The difficulty with this site is that it asks for several kinds of chemistry at once. Acidic side chains sit close to an exposed tryptophan and a few greasy residues, an arginine adds positive charge among them, and a stretch of loop leaves its backbone open to hydrogen bonding. A binder has to satisfy charge, cover hydrophobic surface and meet those backbone groups, all from one small helical face.

The target is a transposase IS200-like domain-containing protein from Pseudomonadota, a relative of enzymes that move DNA segments. The structures here are computed models, and whether a mutation strengthened, weakened or preserved binding was likewise judged by computation, not measured.

Target sequence: MFFFTVVLENRSSRLLVDQIDRFRSCYRDTRERHPFETIAICILPDHLHVIWALPENDGNYPIRWSMIKSGFSRGLKPHTQSSSVSAKREKGIWQRRYWEHAIRNQADLERHIDYIHFNPVKHGLVSRVSDWPHSSFHRYVERGWLAADWGGDVKKMSGSFGE

Starting minibinder, 85 residues: MAAEEALRAFREAVRLAREKSGRKRGYRSIRREVDRRGELTESDLWLFKYFLRRNAPPSDREIRRALRRLERALREYERERRRRR

Co-folded model of the target and the binder:
């Protein structure tokens, strides 16, 4: 399993939320062509966090991110005007690099799941985890895995998460 | 055979956890995903333990015993798989 943080170039943007249906479509289309399982996800206005479980025989996550980024960017108007932007459609929208972390053990997985779900509160976007709609938290609650009033343990979320 | 033993141990652990916790939907969902693939992975075990730590009595002796059996069976399956490569 891998944890990713993928970030927009414009850190003041709300583009991921304003275009959430486009993002979901590109994400789904990529998953259909290059299978992966979404363990946990949170989509914020200017970045996202996700844990993927990849097939044993196809761990190529760079191709998956390239397809998602390109698909998302293709229908949008980039802010930059250079010919290099035209050749690399994602340059004006996404940061070039993304954070990647191989999940190492049980405690590491739990810390990253909890970080993903707590992230909107951490950023001050909402006061309660349940108030952020673009999160796997609601699926965890529906499945009975977390309580609806779960608020995380902030002290146990220390570490680097690629923000 | 090691794969079958890992799946059997997983199904028994899920069954016991459902009975003792009352959280039937969540445990059914985990089992259904594994049954659909026909294979248990280390990721499935880690996600199952994530759920257990939040939803089962921490001192339940039968659940702890079932988890130890499951962990042993999965390690043996992974060892067997690596030798065949």
């Amino acid at each position: 399993m891998f944890f990713f943080t993928v970030v927009l170039e414009n850190r003041s943007s709300r583009l991921l939320v304003d275009q959430i249906d486009r993002f979901r479509s590109c994400y789904r289309d990529t998953r259909e062509r290059h299978p992966f399982e979404t363990i946990a996800i949170c989509i914020l206005p200017d970045h996202l966090h996700v844990i993927w479980a990849l097939p044993e025989n196809d761990g190529n996550y760079p191709i998956r991110w390239s397809m998602i980024k390109s698909g998302f960017s293709r229908g949008l108007k980039p802010h930059t005007q250079s010919s290099s932007v035209s050749a690399k459609r994602e340059k004006g929208i996404w940061q070039r690099r993304y954070w990647e972390h191989a999940i190492r053990n049980q405690a590491d997985l739990e810390r990253h799941i909890d970080y993903i779900h707590f992230n909107p509160v951490k950023h001050g976007l909402v006061s309660r985890v349940s108030d952020w709609p673009h999160s796997s938290f609601h699926r965890y609650v529906e499945r009975g895995w977390l309580a609806a009033d779960w608020g995380g343990d902030v002290k146990k979320m220390s570490g680097s998460f690629g923000e | 055979m090691a794969a079958e033993e890992a799946l059997r141990a997983f199904r028994e652990a899920v069954r016991l956890a459902r009975e003792k916790s009352g959280r039937k939907r969540g445990y059914r969902s985990i089992r259904r995903e594994v049954d659909r693939r026909g294979e248990l992975t280390e990721s499935d075990l880690w996600l199952f333990k994530y759920f257990l730590r939040r939803n089962a009595p921490p001192s339940d002796r039968e659940i702890r015993r079932a988890l130890r059996r499951l962990e042993r069976a999965l390690r043996e399956y992974e060892r067997e798989r690596r030798r065949r490569r």

In the starting model, the binder's helices 2 and 3 did most of the work. On helix 2, S29 lay against target R143 and I30 against target W145. On helix 3, L47 covered target I39, F51 covered G144 and W145, and Y50 reached E110, I113 and Y140 while hydrogen bonding to D114. Binder R53 and R54 formed salt bridges with E110, and R54 also paired with D114. W46 spread over M1 and the 103–109 region, and N55 hydrogen bonded to the backbone of W145. Farther off, binder R81 and R85 paired with target E56. This design was the first reference; each mutant below is compared with the best design up to that point.

Applied to the reference, R53K on helix 3 was predicted to be binding-neutral, or close to it. R53 had lain along target E110 and formed a salt bridge with it; K53 kept the salt bridge but lost the broader contact. Elsewhere, binder R25 gained a salt bridge with E142, while R23 and G26 lost hydrogen bonds to the 144–145 loop. The likely reason for the tie is that lysine preserved the positive charge facing E110. The reference stayed as it was.

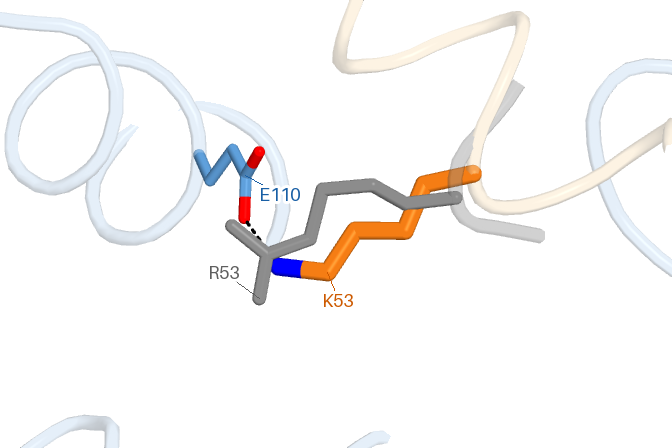
Close-up of R53K beside target E110, with the old side chain in gray, the new one in orange and the target residue in blue. Throughout, dashed lines are the polar contacts of just the one model drawn; some don't hold up in repeat predictions, and the text doesn't count them.

With S29K on helix 2 and N55D at the far end of helix 3, the binder was expected to bind less tightly. S29 had rested against target R143, and N55 had hydrogen bonded to the backbone of W145. Neither replacement could be placed reliably in the model, so the new contacts are unknown. K29 would bring positive charge towards R143, a plausible source of repulsion, but the two mutations came together and the loss can't be assigned to either. The pair was not carried forward.

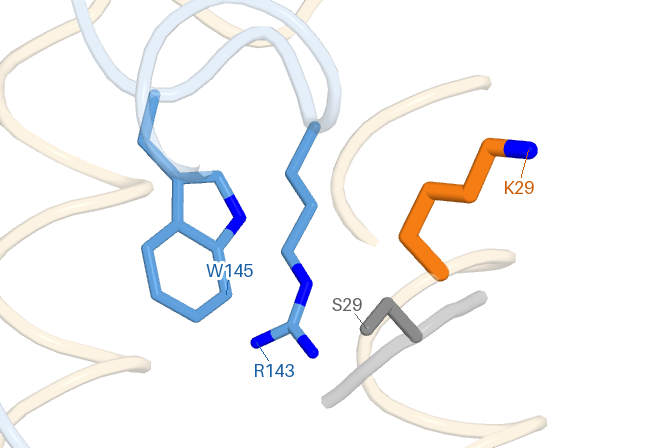
Close-up of S29K near target R143 and W145, with the variant laid onto the earlier design's pose.

F51G, in the middle of helix 3: a far worse binder, by prediction. F51 had covered target G144 and W145 with its aromatic ring. Glycine has no side chain to do that, and the position could no longer be modelled with confidence. The inference is simple: removing a large hydrophobic group left W145 without a partner here. The reference kept F51.

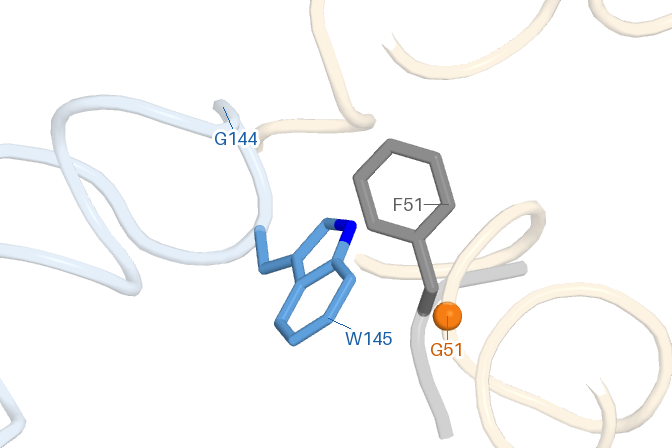
Close-up of F51G at target residues G144 and W145.

L47R, also on helix 3, rendered the binder neither more nor less potent at binding the target, as far as the prediction could tell. L47 had sat on target I39. R47 instead lay against E37 and W145 and formed a salt bridge with E37. Binder S43 also gained a hydrogen bond to E37 and E33 a salt bridge with R143, while R23 lost its bond to the backbone of G144. A hydrophobic contact seems to have been exchanged for a charge pair of similar worth. L47 remained in the reference.

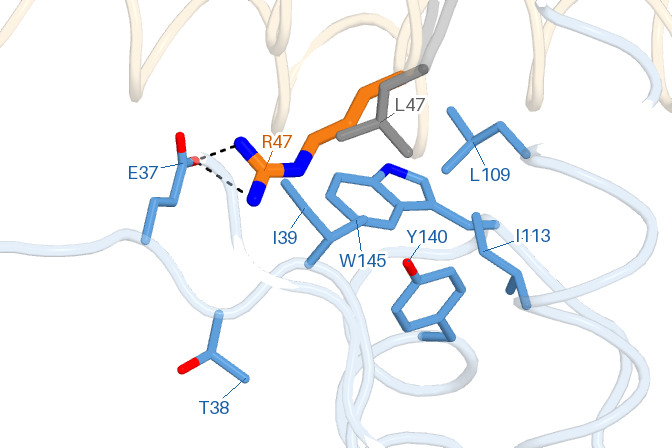
Close-up of L47R among target residues including E37, I39, Y140 and W145.

Benchmarked against the reference, the F51Y mutant ranked about equally for predicted binding. F51 had touched both G144 and W145; Y51 kept W145 and gave up G144. Tyrosine retains an aromatic ring, which probably explains why so little changed at a position where glycine had done so badly. The reference still carried phenylalanine.

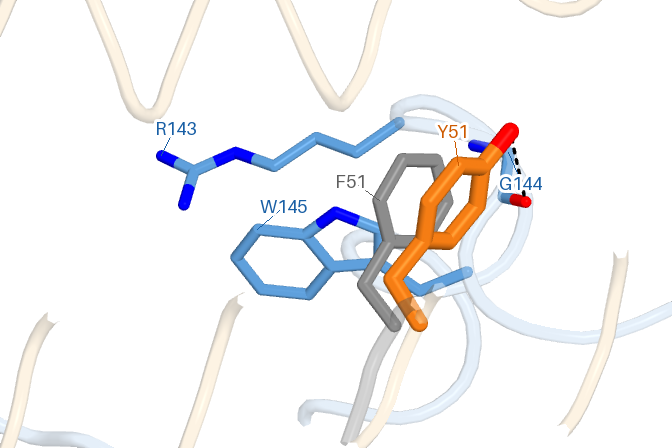
Close-up of F51Y near target R143, G144 and W145.

Applied to the reference, I30F on helix 2 was predicted to favor binding. Both the old isoleucine and the new phenylalanine lay against target W145, so the list of contacts was the same before and after. What changed was the character of the contact: a flat aromatic ring now faced the tryptophan, and that may suit it better than a branched aliphatic chain. I30F was carried forward, and the design containing it became the reference.

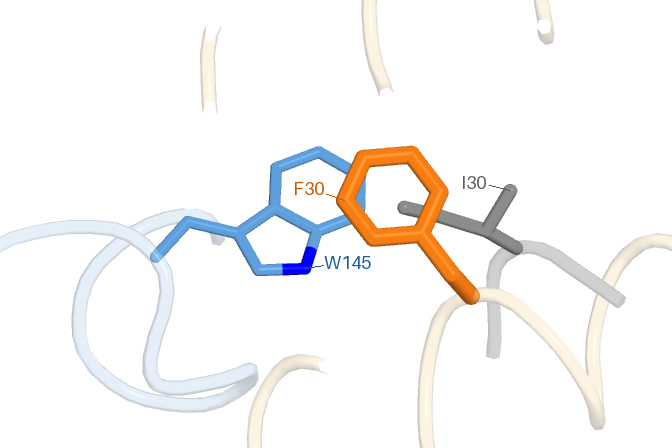
Close-up of I30F at target W145.

With R23Q, in the loop just before helix 2, the binder was expected to bind more tightly. R23 had hydrogen bonded to the backbone of G144 in the starting model, but in the current reference it made no lasting contact with the target. Q23 offered only a light, intermittent touch on G144. That is too little to explain the gain, and the cause remains open. The mutation was kept, so the new reference carried both Q23 and F30.

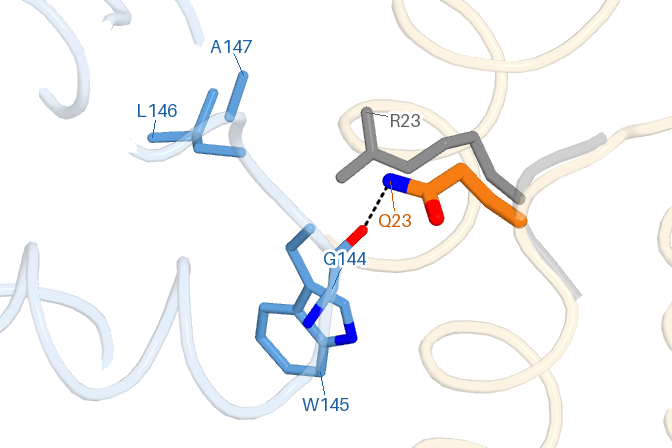
Close-up of R23Q near target G144, W145, L146 and A147.

S43P, at the start of helix 3: a worse binder, by prediction. S43 had made glancing contact with target M1, E37, I39 and A53. P43 settled more firmly against A53 alone, and binder R25 lost a hydrogen bond to the backbone of V141. One plausible reason is that proline replaced a small polar hydroxyl with a purely nonpolar side chain close to acidic E37. Serine stayed.

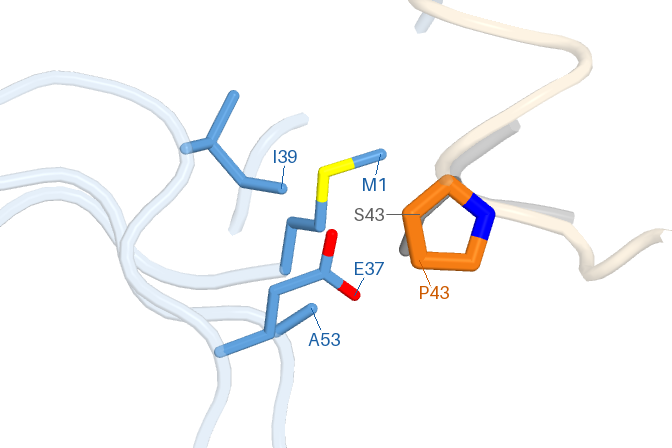
Close-up of S43P at target M1, E37, I39 and A53.

S29Y on helix 2 rendered the binder less potent at binding the target, according to the model. S29 had rested against R143; Y29 contacted both R143 and W145. On paper that was a gain, but binder E33 lost its salt bridge with R143. The larger side chain may simply have been too bulky for this spot, so that its extra contact didn't pay. S29 was retained.

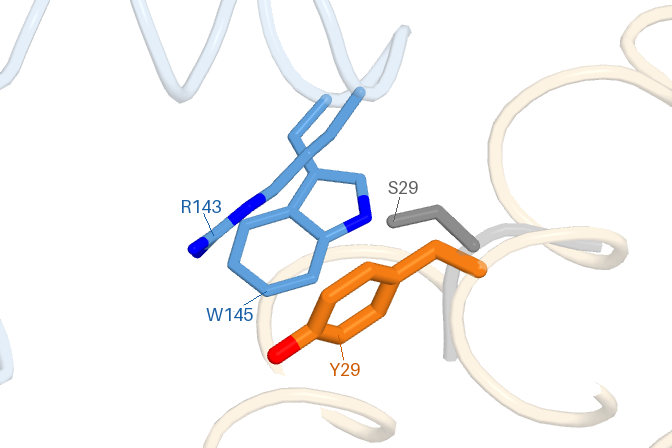
Close-up of S29Y at target R143 and W145.

Benchmarked against the reference, the W46S mutant on helix 3 ranked higher for predicted binding. W46 had covered M1, I103, N105 and L109 of the target, and S46 gave up all of that. The hydrogen bond from the backbone of residue 46 to Q106 survived the change, as it doesn't depend on the side chain. Binder R25 and E33 also lost polar contacts, with the V141 backbone and R143 respectively. The contacts therefore don't explain the improvement; if anything they point the other way. S46 joined F30 and Q23 in the reference.

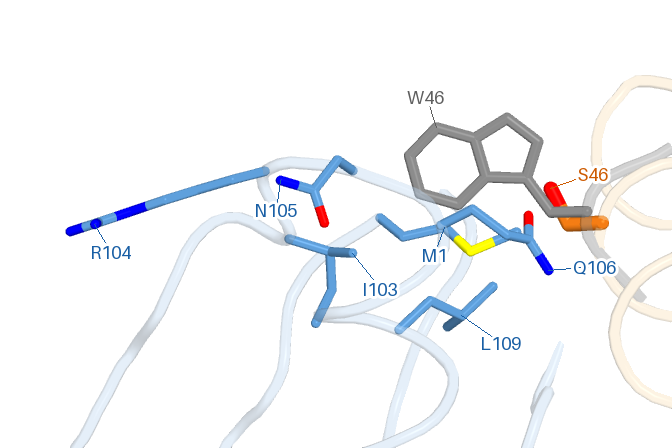
Close-up of W46S near target residues including M1, I103, N105, Q106 and L109.

Applied to the reference, K49R on helix 3 was predicted to be roughly binding-neutral. Both lysine and arginine lay against target Q106, and binder N55 regained its hydrogen bond to the W145 backbone. Since the two side chains are both long and positively charged, near-equivalence is a reasonable reading. K49 stayed in place.

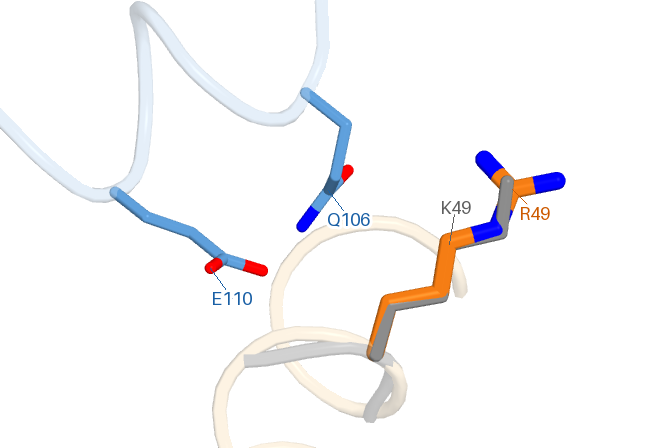
Close-up of K49R near target Q106 and E110.

With G26L, near the start of helix 2, the binder was expected to bind less tightly. G26 had lightly brushed R143, G144 and W145, whereas L26 kept only a slight contact with R143. The added bulk probably didn't suit a place where the binder ran close to the target's loop. Glycine was kept.

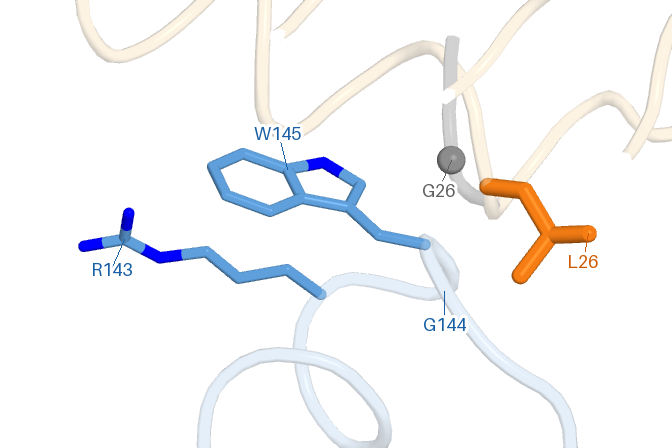
Close-up of G26L at target R143, G144 and W145.

S29T on helix 2 together with K49L on helix 3: a better binder, by prediction. T29 preserved what S29 had been doing, a hydrogen bond to the backbone of R143 and contact with its side chain. L49 stayed against Q106, as K49 had. Around them, S46 gained a hydrogen bond to Q106, L74 on helix 4 came into contact with the same residue, and N55 bonded to the W145 backbone. Against that, binder R81 and R82 lost salt bridges with E56. A hydrophobic L49 may fit better beside L74 and Q106, but the mutations were made together, so neither can claim the gain. Both entered the reference.

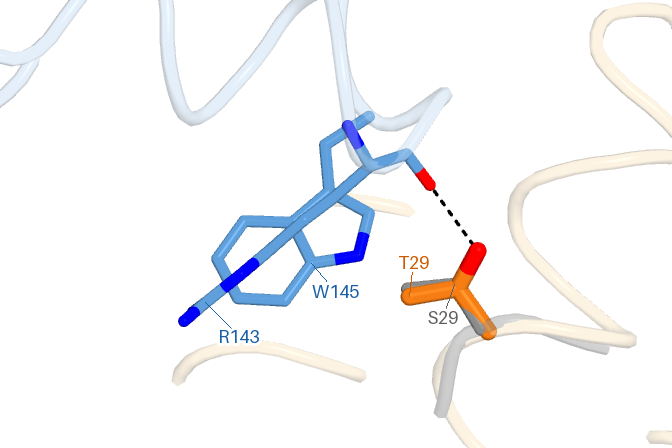
Close-up of S29T at target R143 and W145.

T29Y, at the same helix 2 position, rendered the binder less potent at binding the target, again by prediction. T29 had hydrogen bonded to the backbone of R143 and lain against that residue. Y29 touched R143 and W145 but lost the hydrogen bond, although G26 gained a backbone one to W145. As with S29Y, the likeliest reading is that the side chain was too large here. Threonine stayed.

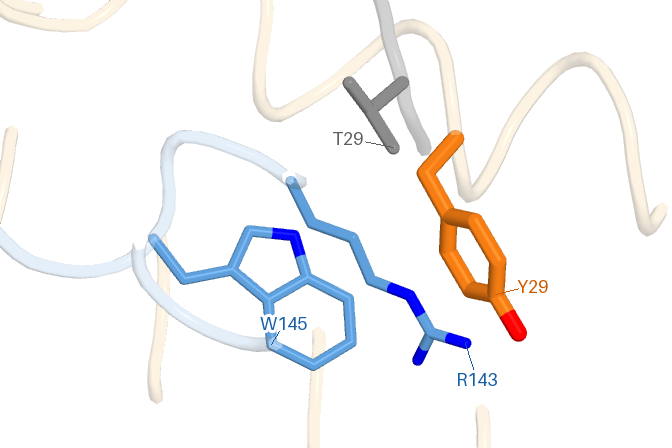
Close-up of T29Y at target R143 and W145.

Benchmarked against the reference, the R79E mutant on helix 4 ranked lower for predicted binding. Neither R79 nor E79 made a lasting contact with the target, so the contacts offer no explanation. Reversing a positive charge on a binder that faces several acidic residues could matter at longer range, but that is only a guess. R79 stayed.

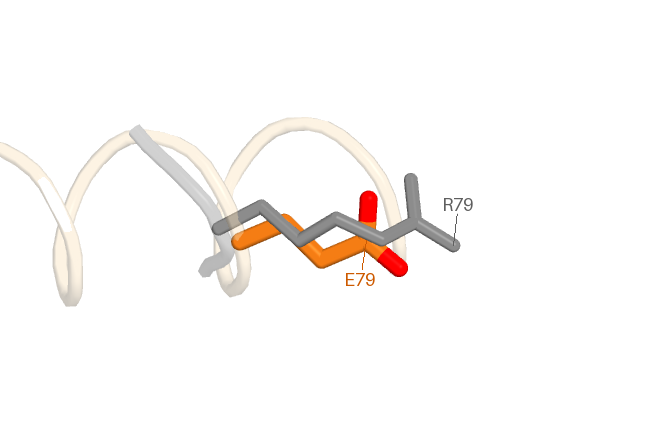
Close-up of R79E, where no target residue is near enough to be drawn.

The best design overall was therefore the one carrying R23Q, S29T, I30F, W46S and K49L, predicted to bind far better than the starting design.

Final sequence: MAAEEALRAFREAVRLAREKSGQKRGYRTFRREVDRRGELTESDLSLFLYFLRRNAPPSDREIRRALRRLERALREYERERRRRR

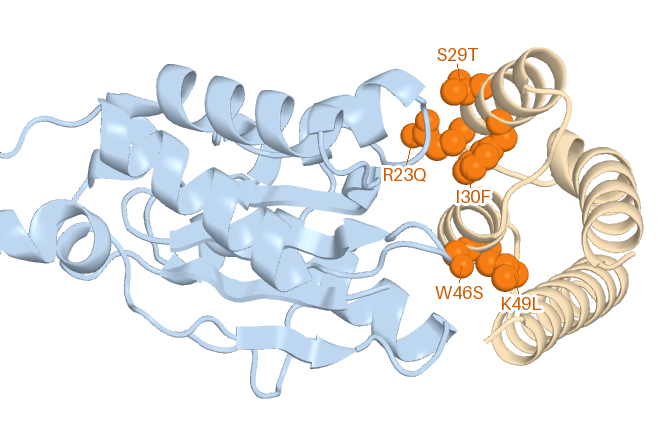
The whole final complex, target in pale blue and binder in pale orange, with the side chains that differ from the start shown as orange spheres.

What this target seems to want, going by the predictions, is aromatic cover for W145. Positions 30 and 51 supplied it: phenylalanine was favored over isoleucine at 30, while 51 accepted phenylalanine or tyrosine but not glycine. Position 29 favored a small hydroxyl side chain that can reach the R143 backbone, and tyrosine fared badly there twice. Lysine at 29 is also suspect, though it was tested only alongside N55D. Position 26 favored glycine over leucine, and 43 favored serine, which hydrogen bonded to E37 in the final model, over proline.

The acidic residues call for positive charge. Position 53 worked with arginine or lysine against E110, and R54, never varied, paired with E110 and D114. R84 did the same for E56. Y50, also untested, joined the hydrophobic patch to D114. Position 47 tolerated either leucine or arginine. Around Q106, serine at 46 was favored over tryptophan, and leucine at 49 looked promising, though its share of the credit can't be separated from S29T. The predictions warn against bulk where helix 2 meets the 143–145 loop, against stripping the aromatic ring from position 51, and against assuming that more contacts mean a better binder: W46S lost many and still ranked higher.